User: The target is the regulatory chain of Pyrococcus furiosus aspartate carbamoyltransferase: MAELKVSAIKEGTVIDHIPAGKGLKVIQILGLGELKNGGAVLLAMNVPSKKLGRKDIVKVEGKFLSEEEVNKIALVAPTATVNIIREYKVVEKFKVEIPDVIEGILKCGNPNCITHYEYVTPKFYVISKEPLKVRCHYCERTMEEEEILANL

The starting design is a 93-residue minibinder: GDDFEEIQNILYLVLLVFFRDVSELGKDNEEVIEKQEDFYLELDDILDDDDFDEEDIQEFKEVFEEYYDFFEEEGILSDEVKEKFEEVLEFFN

Predicted starting complex, target first:
Amino acid sequence: MAELKVSAIKEGTVIDHIPAGKGLKVIQILGLGELKNGGAVLLAMNVPSKKLGRKDIVKVEGKFLSEEEVNKIALVAPTATVNIIREYKVVEKFKVEIPDVIEGILKCGNPNCITHYEYVTPKFYVISKEPLKVRCHYCERTMEEEEILANL
Amino acid sequence: GDDFEEIQNILYLVLLVFFRDVSELGKDNEEVIEKQEDFYLELDDILDDDDFDEEDIQEFKEVFEEYYDFFEEEGILSDEVKEKFEEVLEFFN
Repeated sequence: MAELKVSAIKEGTVIDHIPAGKGLKVIQILGLGELKNGGAVLLAMNVPSKKLGRKDIVKVEGKFLSEEEVNKIALVAPTATVNIIREYKVVEKFKVEIPDVIEGILKCGNPNCITHYEYVTPKFYVISKEPLKVRCHYCERTMEEEEILANL
Repeated sequence: GDDFEEIQNILYLVLLVFFRDVSELGKDNEEVIEKQEDFYLELDDILDDDDFDEEDIQEFKEVFEEYYDFFEEEGILSDEVKEKFEEVLEFFN
């Protein structure tokens, strides 16, 4: 007899309030599809949410997020809540926020941008959060949500 | 005015403190651990409402009562923890 294992995590991160359909993208941008961290990754898709109507939830065993990773999540899922779990307890909770300036986590979609040919860190200014729009510091290309998500 | 934002803030505090305190009671029971996290996420989702109102308060109460009933059925409530649960439930009277 095999009983399905309970999905609670002892140590790690629960990312809640992800817009329904974006959970796989969150997993992708965190590099969790490569099985390198050794801990379980759980995705609950299209579950009820009071505020969102429907949401995704990602649970990552044994992983705590860097500032860069939180900023990537904010670009994909600006409604997300991060819960830090230690000893099965929520010890910290915060909402992600889209930063005004994005450095080092987003590639420029202009193939002629100097950031593809020189050792400079890509840099973008957020010019709108809803709809999401950014402008490259170097070539001034404006990138909208679809292009932003494709270049994380 | 309405006291709903104040009640919302109080319930956030209750949720955090309560789950921290109660988590020790079920730490060796895998089913309790999973249910605890699920109840936390469900209750937190109810509180994460820009237009928090009386319907949200009632929904929170109902889910919180389900959680109390679950722990009581599992036989893991000490008298001290029962008192804490009952103090929270009386908030809704």

How does it sit on the target?

Expert: The helical binder has no reliable placement, so no contacts can be assigned. All structures and outcomes here are computed predictions, plausible but untested by experiment.

User: Does D45Q/D50Q, in the binder's helix 2 and the following loop, make it bind better?

Expert: No, it is predicted to bind worse. Removing these negative charges leaves the placement uncertain, so no contacts explain the drop.

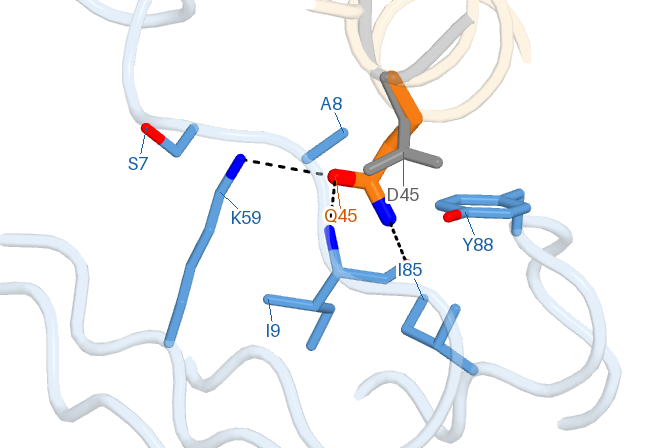
D45Q near target S7, A8, I9 and K59, with the old binder laid onto the new pose; old side chains are gray, new ones orange and target residues blue. Each close-up shows one of several predicted models, with close polar atoms joined by dashes; only those that persist from model to model count as bonds in the text.

User: Explain whether I46W, in helix 2, gains or loses affinity.

Expert: It loses predicted affinity. With either side chain the binder lacks a settled position, and the cause is unclear.

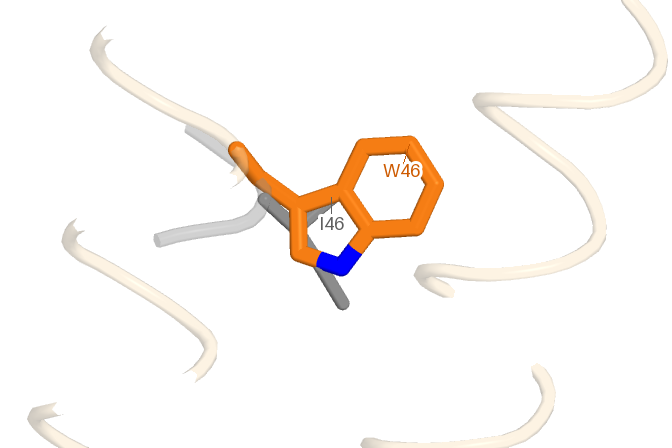
I46W, with the old binder laid onto the new pose and no target residue close enough to draw.

User: Is the binder improved by E34T/D48L, both in helix 2?

Expert: It appears not; modelled binding worsens. This candidate trades acids for neutral residues and still finds no definite site.

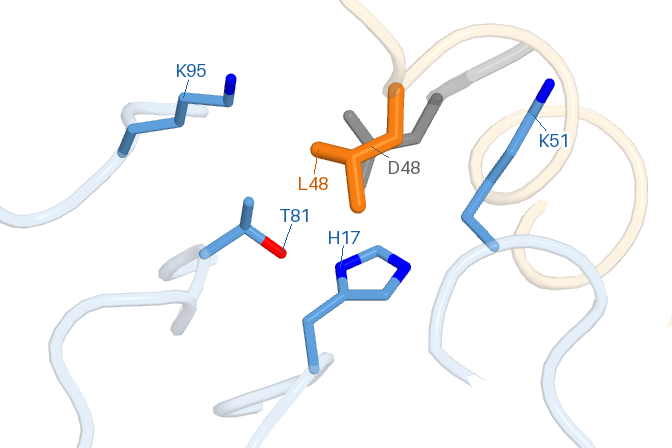
D48L with target H17, K51, T81 and K95.

User: Does E24I/Y40F, in helices 1 and 2, help?

Expert: No, weaker binding is expected. Making both positions more hydrophobic yields no dependable interface to interpret.

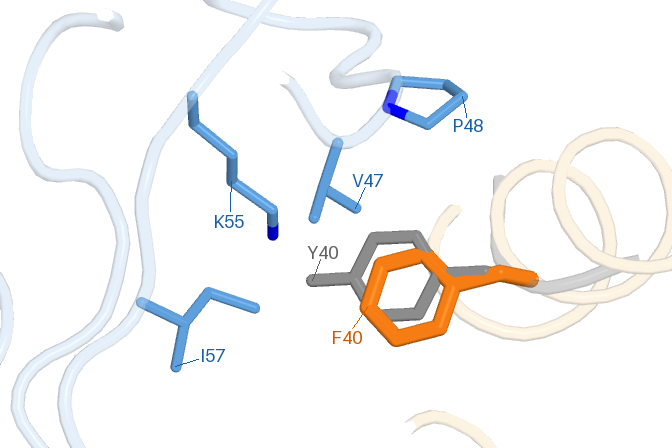
Y40F near target V47, P48, K55 and I57, with the old binder laid onto the new pose.

User: Does Y40D/E59Q, in helices 2 and 3, gain or lose affinity?

Expert: It loses affinity in the prediction, again without a trustworthy pose. The starting sequence remains the working design.

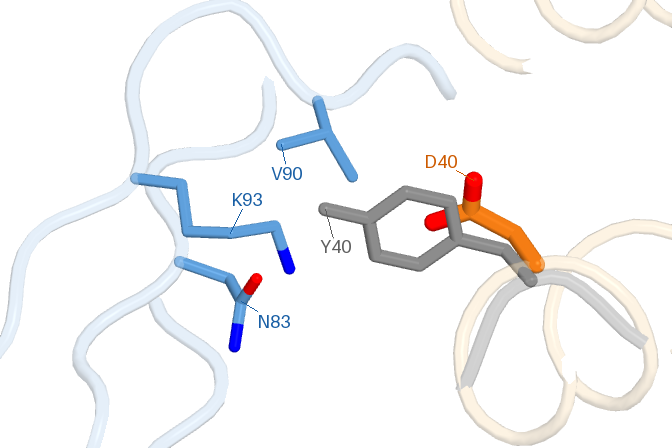
Y40D with target N83, V90 and K93.

User: D48 has no assignable contacts. Is the binder improved by D48E?

Expert: It appears so: predicted binding improves, and a definite pose emerges. E48 rests against target H17 and K51 and forms salt bridges with K51, K93 and K95. Glutamate's extra methylene probably carries the charge within reach of these lysines. This becomes the working design.

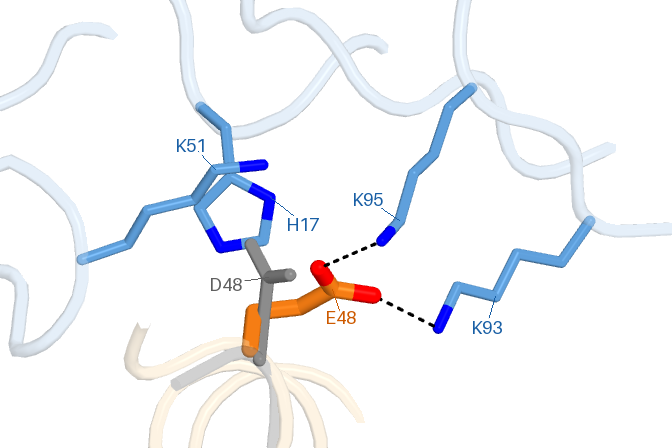
D48E with target H17, K51, K93 and K95.

User: L16, in helix 1, only grazes target V90. Does L16M strengthen binding?

Expert: No, computed binding stays about the same. Methionine also just brushes V90, so the exchange probably matters little at this fringe. The working design keeps L16.

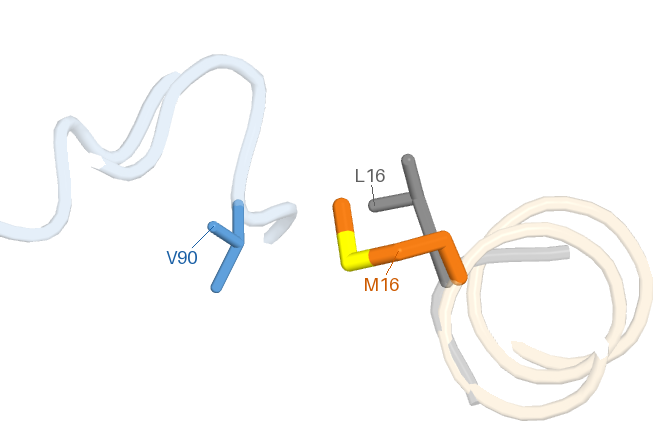
L16M with target V90.

User: D45 hydrogen-bonds to target H17, S49 and the K50 backbone, and forms a salt bridge with K55. What does D45F do to affinity?

Expert: It loses a great deal of predicted affinity, and the pose becomes uncertain. Phenylalanine is bulky and can supply none of those polar bonds, which likely anchor the helix. D45 stays.

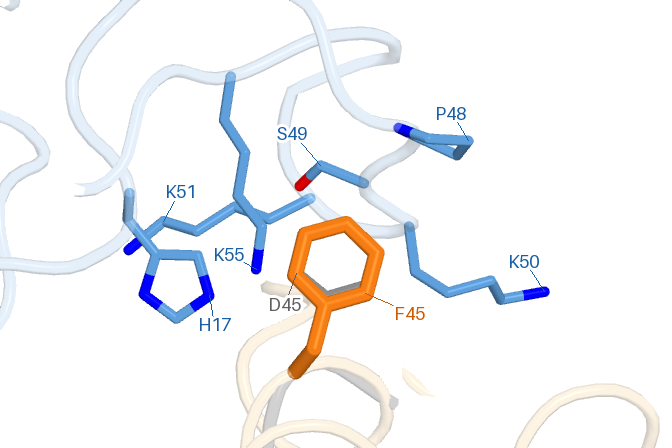
D45F near target H17, S49, K50 and K55, with the variant laid onto the earlier design's pose.

User: E37, in helix 2, lies against target A8 and forms a salt bridge with K59. Is E37W an improvement?

Expert: It appears not; modelled binding worsens. W37 contacts target V14 and I85 instead, while binder R20 replaces S23 against target K89. The hydrophobic contact apparently cannot make up for depriving K59 of a polar partner. E37 stays.

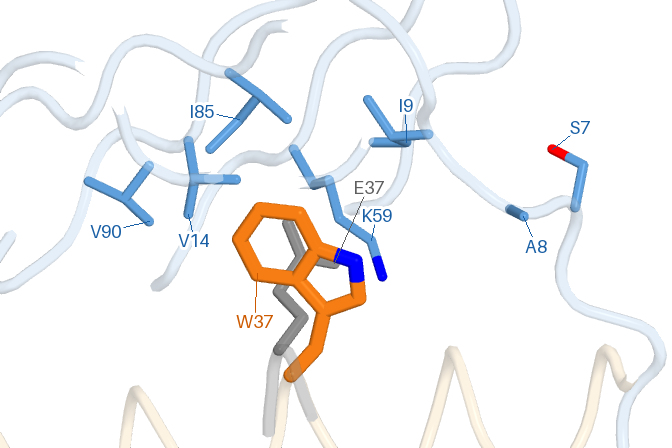
E37W with target A8, V14, K59 and I85.

User: Y40 hydrogen-bonds to target N83 and leans on V90. Does Y40N bind better?

Expert: No, it is predicted to bind far worse, with no reliable placement. Asparagine can hydrogen-bond, but probably lacks the reach and ring surface to serve both partners. Y40 stays.

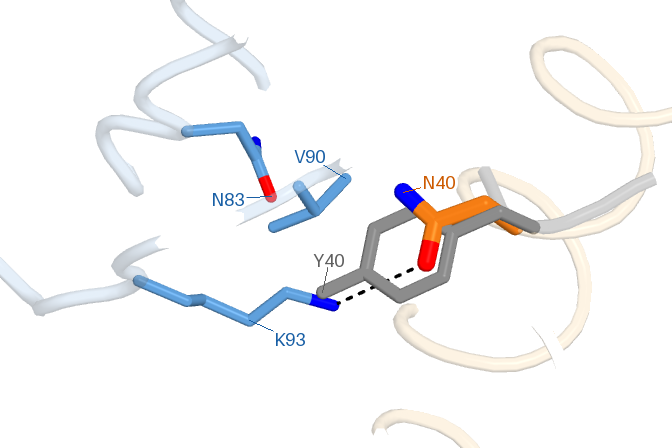
Y40N with target N83, V90 and K93.

User: R20, in helix 1, skims target V90 and V91, and Q36, in helix 2, skims Y88. Does R20Q/Q36V gain or lose affinity?

Expert: It gains predicted affinity and becomes the working design. Q20 only brushes target K89, and V36 makes no lasting contact. Elsewhere, binder Y12 meets target K93, Y40 settles against N83, and E42 hydrogen-bonds to the A2 backbone. Removing a positive charge near lysines may help, as may valine's smaller size, but their effects cannot be separated.

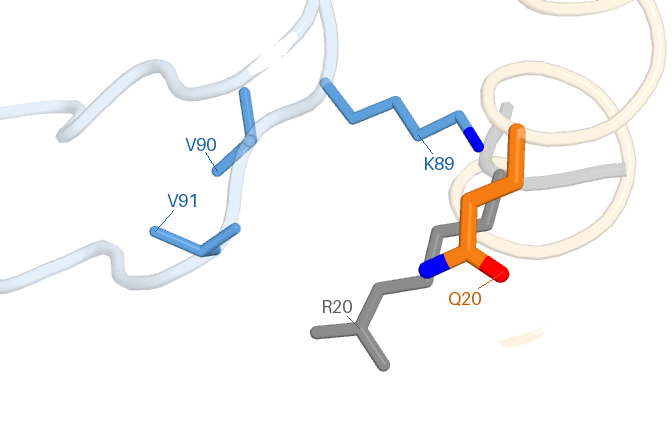
R20Q with target K89, V90 and V91.

User: E34 rests against target S7. Is the binder improved by E34D?

Expert: It appears so; computed binding improves. D34 keeps the S7 contact and adds a hydrogen bond to the target's A8 backbone. The shorter side chain seems to hold its carboxylate at a better distance from this loop. D34 is carried forward.

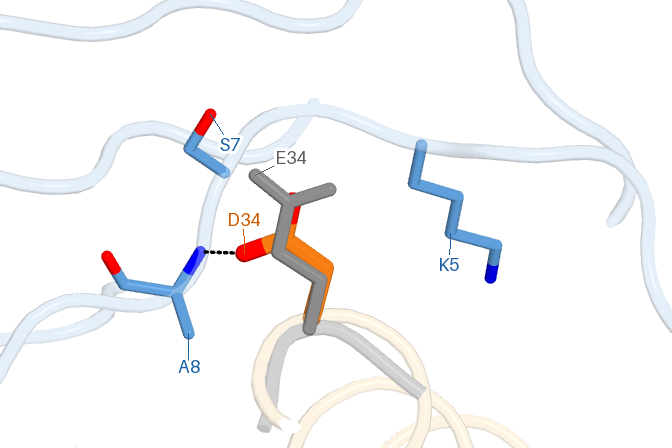
E34D with target K5, S7 and A8.

User: D34 holds that loop, while E48 touches target H17 and pairs with K51, K93 and K95. Does D34E/E48D bind better?

Expert: No, predicted binding is far worse and the pose is no longer dependable. An earlier working design docked with E34 and differs from this candidate only at position 48, which points to E48D for the lost pose. Aspartate is probably too short there. Neither substitution is kept.

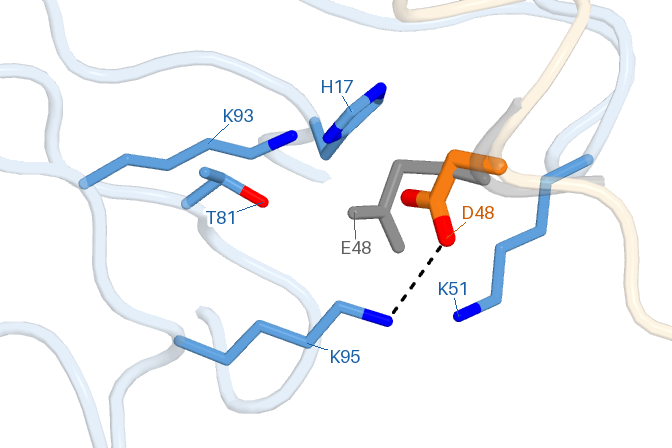
E48D with target H17, K51, K93 and K95.

User: Does D34Q, at the residue contacting target S7 and the A8 backbone, gain or lose affinity?

Expert: It loses predicted affinity. Q34 merely skims target V6, S7 and A8, without the hydrogen bond. Glutamine and glutamate are both longer than aspartate and both fare worse, suggesting that length matters. D34 stays.

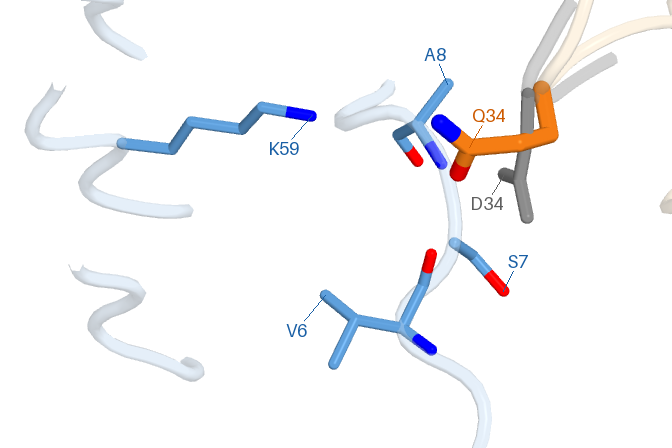
D34Q with target V6, S7, A8 and K59.

User: L16 now has no persistent contact. E37 touches target A8, hydrogen-bonds to the I9 backbone and forms a salt bridge with K59. Is L16M/E37Q an improvement?

Expert: It appears so; modelled binding improves, and both are kept. M16 grazes target V90. Q37 retains the A8 and I9 contacts and now hydrogen-bonds to K59, so a charge seems unnecessary here. Binder S23 loses a hydrogen bond to the target's Y88 backbone. L16M's earlier neutrality hints that E37Q matters more, but that was a different background, and the contacts do not clearly explain the gain.

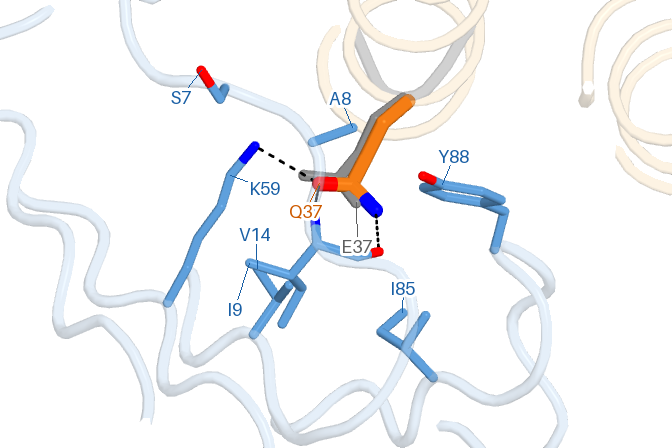
E37Q with target A8, I9 and K59.

User: I33, in helix 2, sits against target Y88, and E72, in helix 3, makes no regular contact. Does I33L/E72L bind better?

Expert: No, it is expected to bind worse. L33 still meets Y88, and L72 stays off the interface. Binder K35 now lies near target K5, a possible repulsion, but neither substitution can be singled out. Both are dropped.

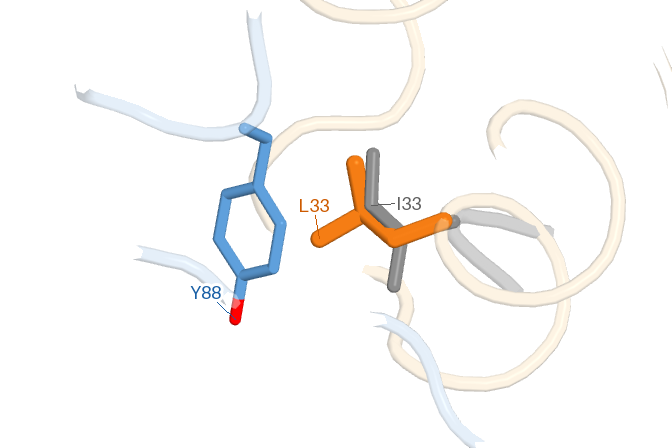
I33L with target Y88.

User: Which design is best overall?

Expert: The one carrying L16M/R20Q/E34D/Q36V/E37Q/D48E: GDDFEEIQNILYLVLMVFFQDVSELGKDNEEVIDKVQDFYLELDDILEDDDFDEEDIQEFKEVFEEYYDFFEEEGILSDEVKEKFEEVLEFFN

It has a well-defined modelled interface and is predicted to bind far better than the start.

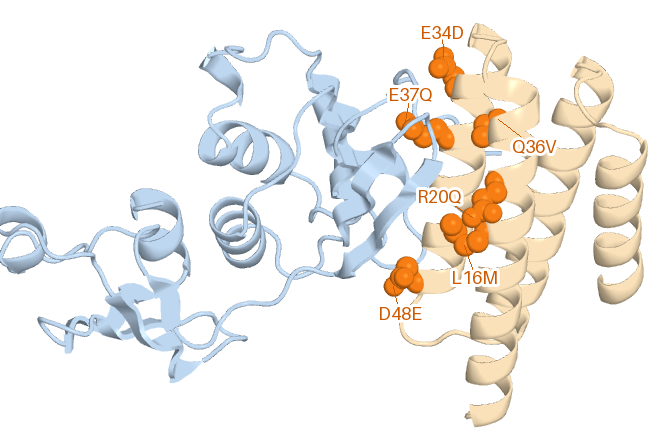
The final complex, with the target pale blue, the binder pale orange and side chains that differ from the start as orange spheres.

User: What does this target want from a binder?

Expert: The predictions favor an acidic binder with helix 2 carrying most of the interface. They favor glutamate at 48 to reach target K93 and K95, and aspartate at 45 for H17, S49, K50 and K55. Position 40 suits tyrosine, spanning target N83 and V90. Position 34 suits a short aspartate beside the A8 backbone, and 37 a polar residue such as glutamine for K59 and the I9 backbone.

In support, though not tested individually, binder L41 contacts target L4 and V14, F19 meets K89 and V90, and I33 meets Y88. Binder E24, D50, D56 and E59 pair with target lysines.

The predictions disfavor aromatic bulk at 37 or 45, shorter side chains at 40 or 48, and longer ones at 34. Charge alone is not enough: the same carboxylate is preferred on a long side chain at 48 and a short one at 34.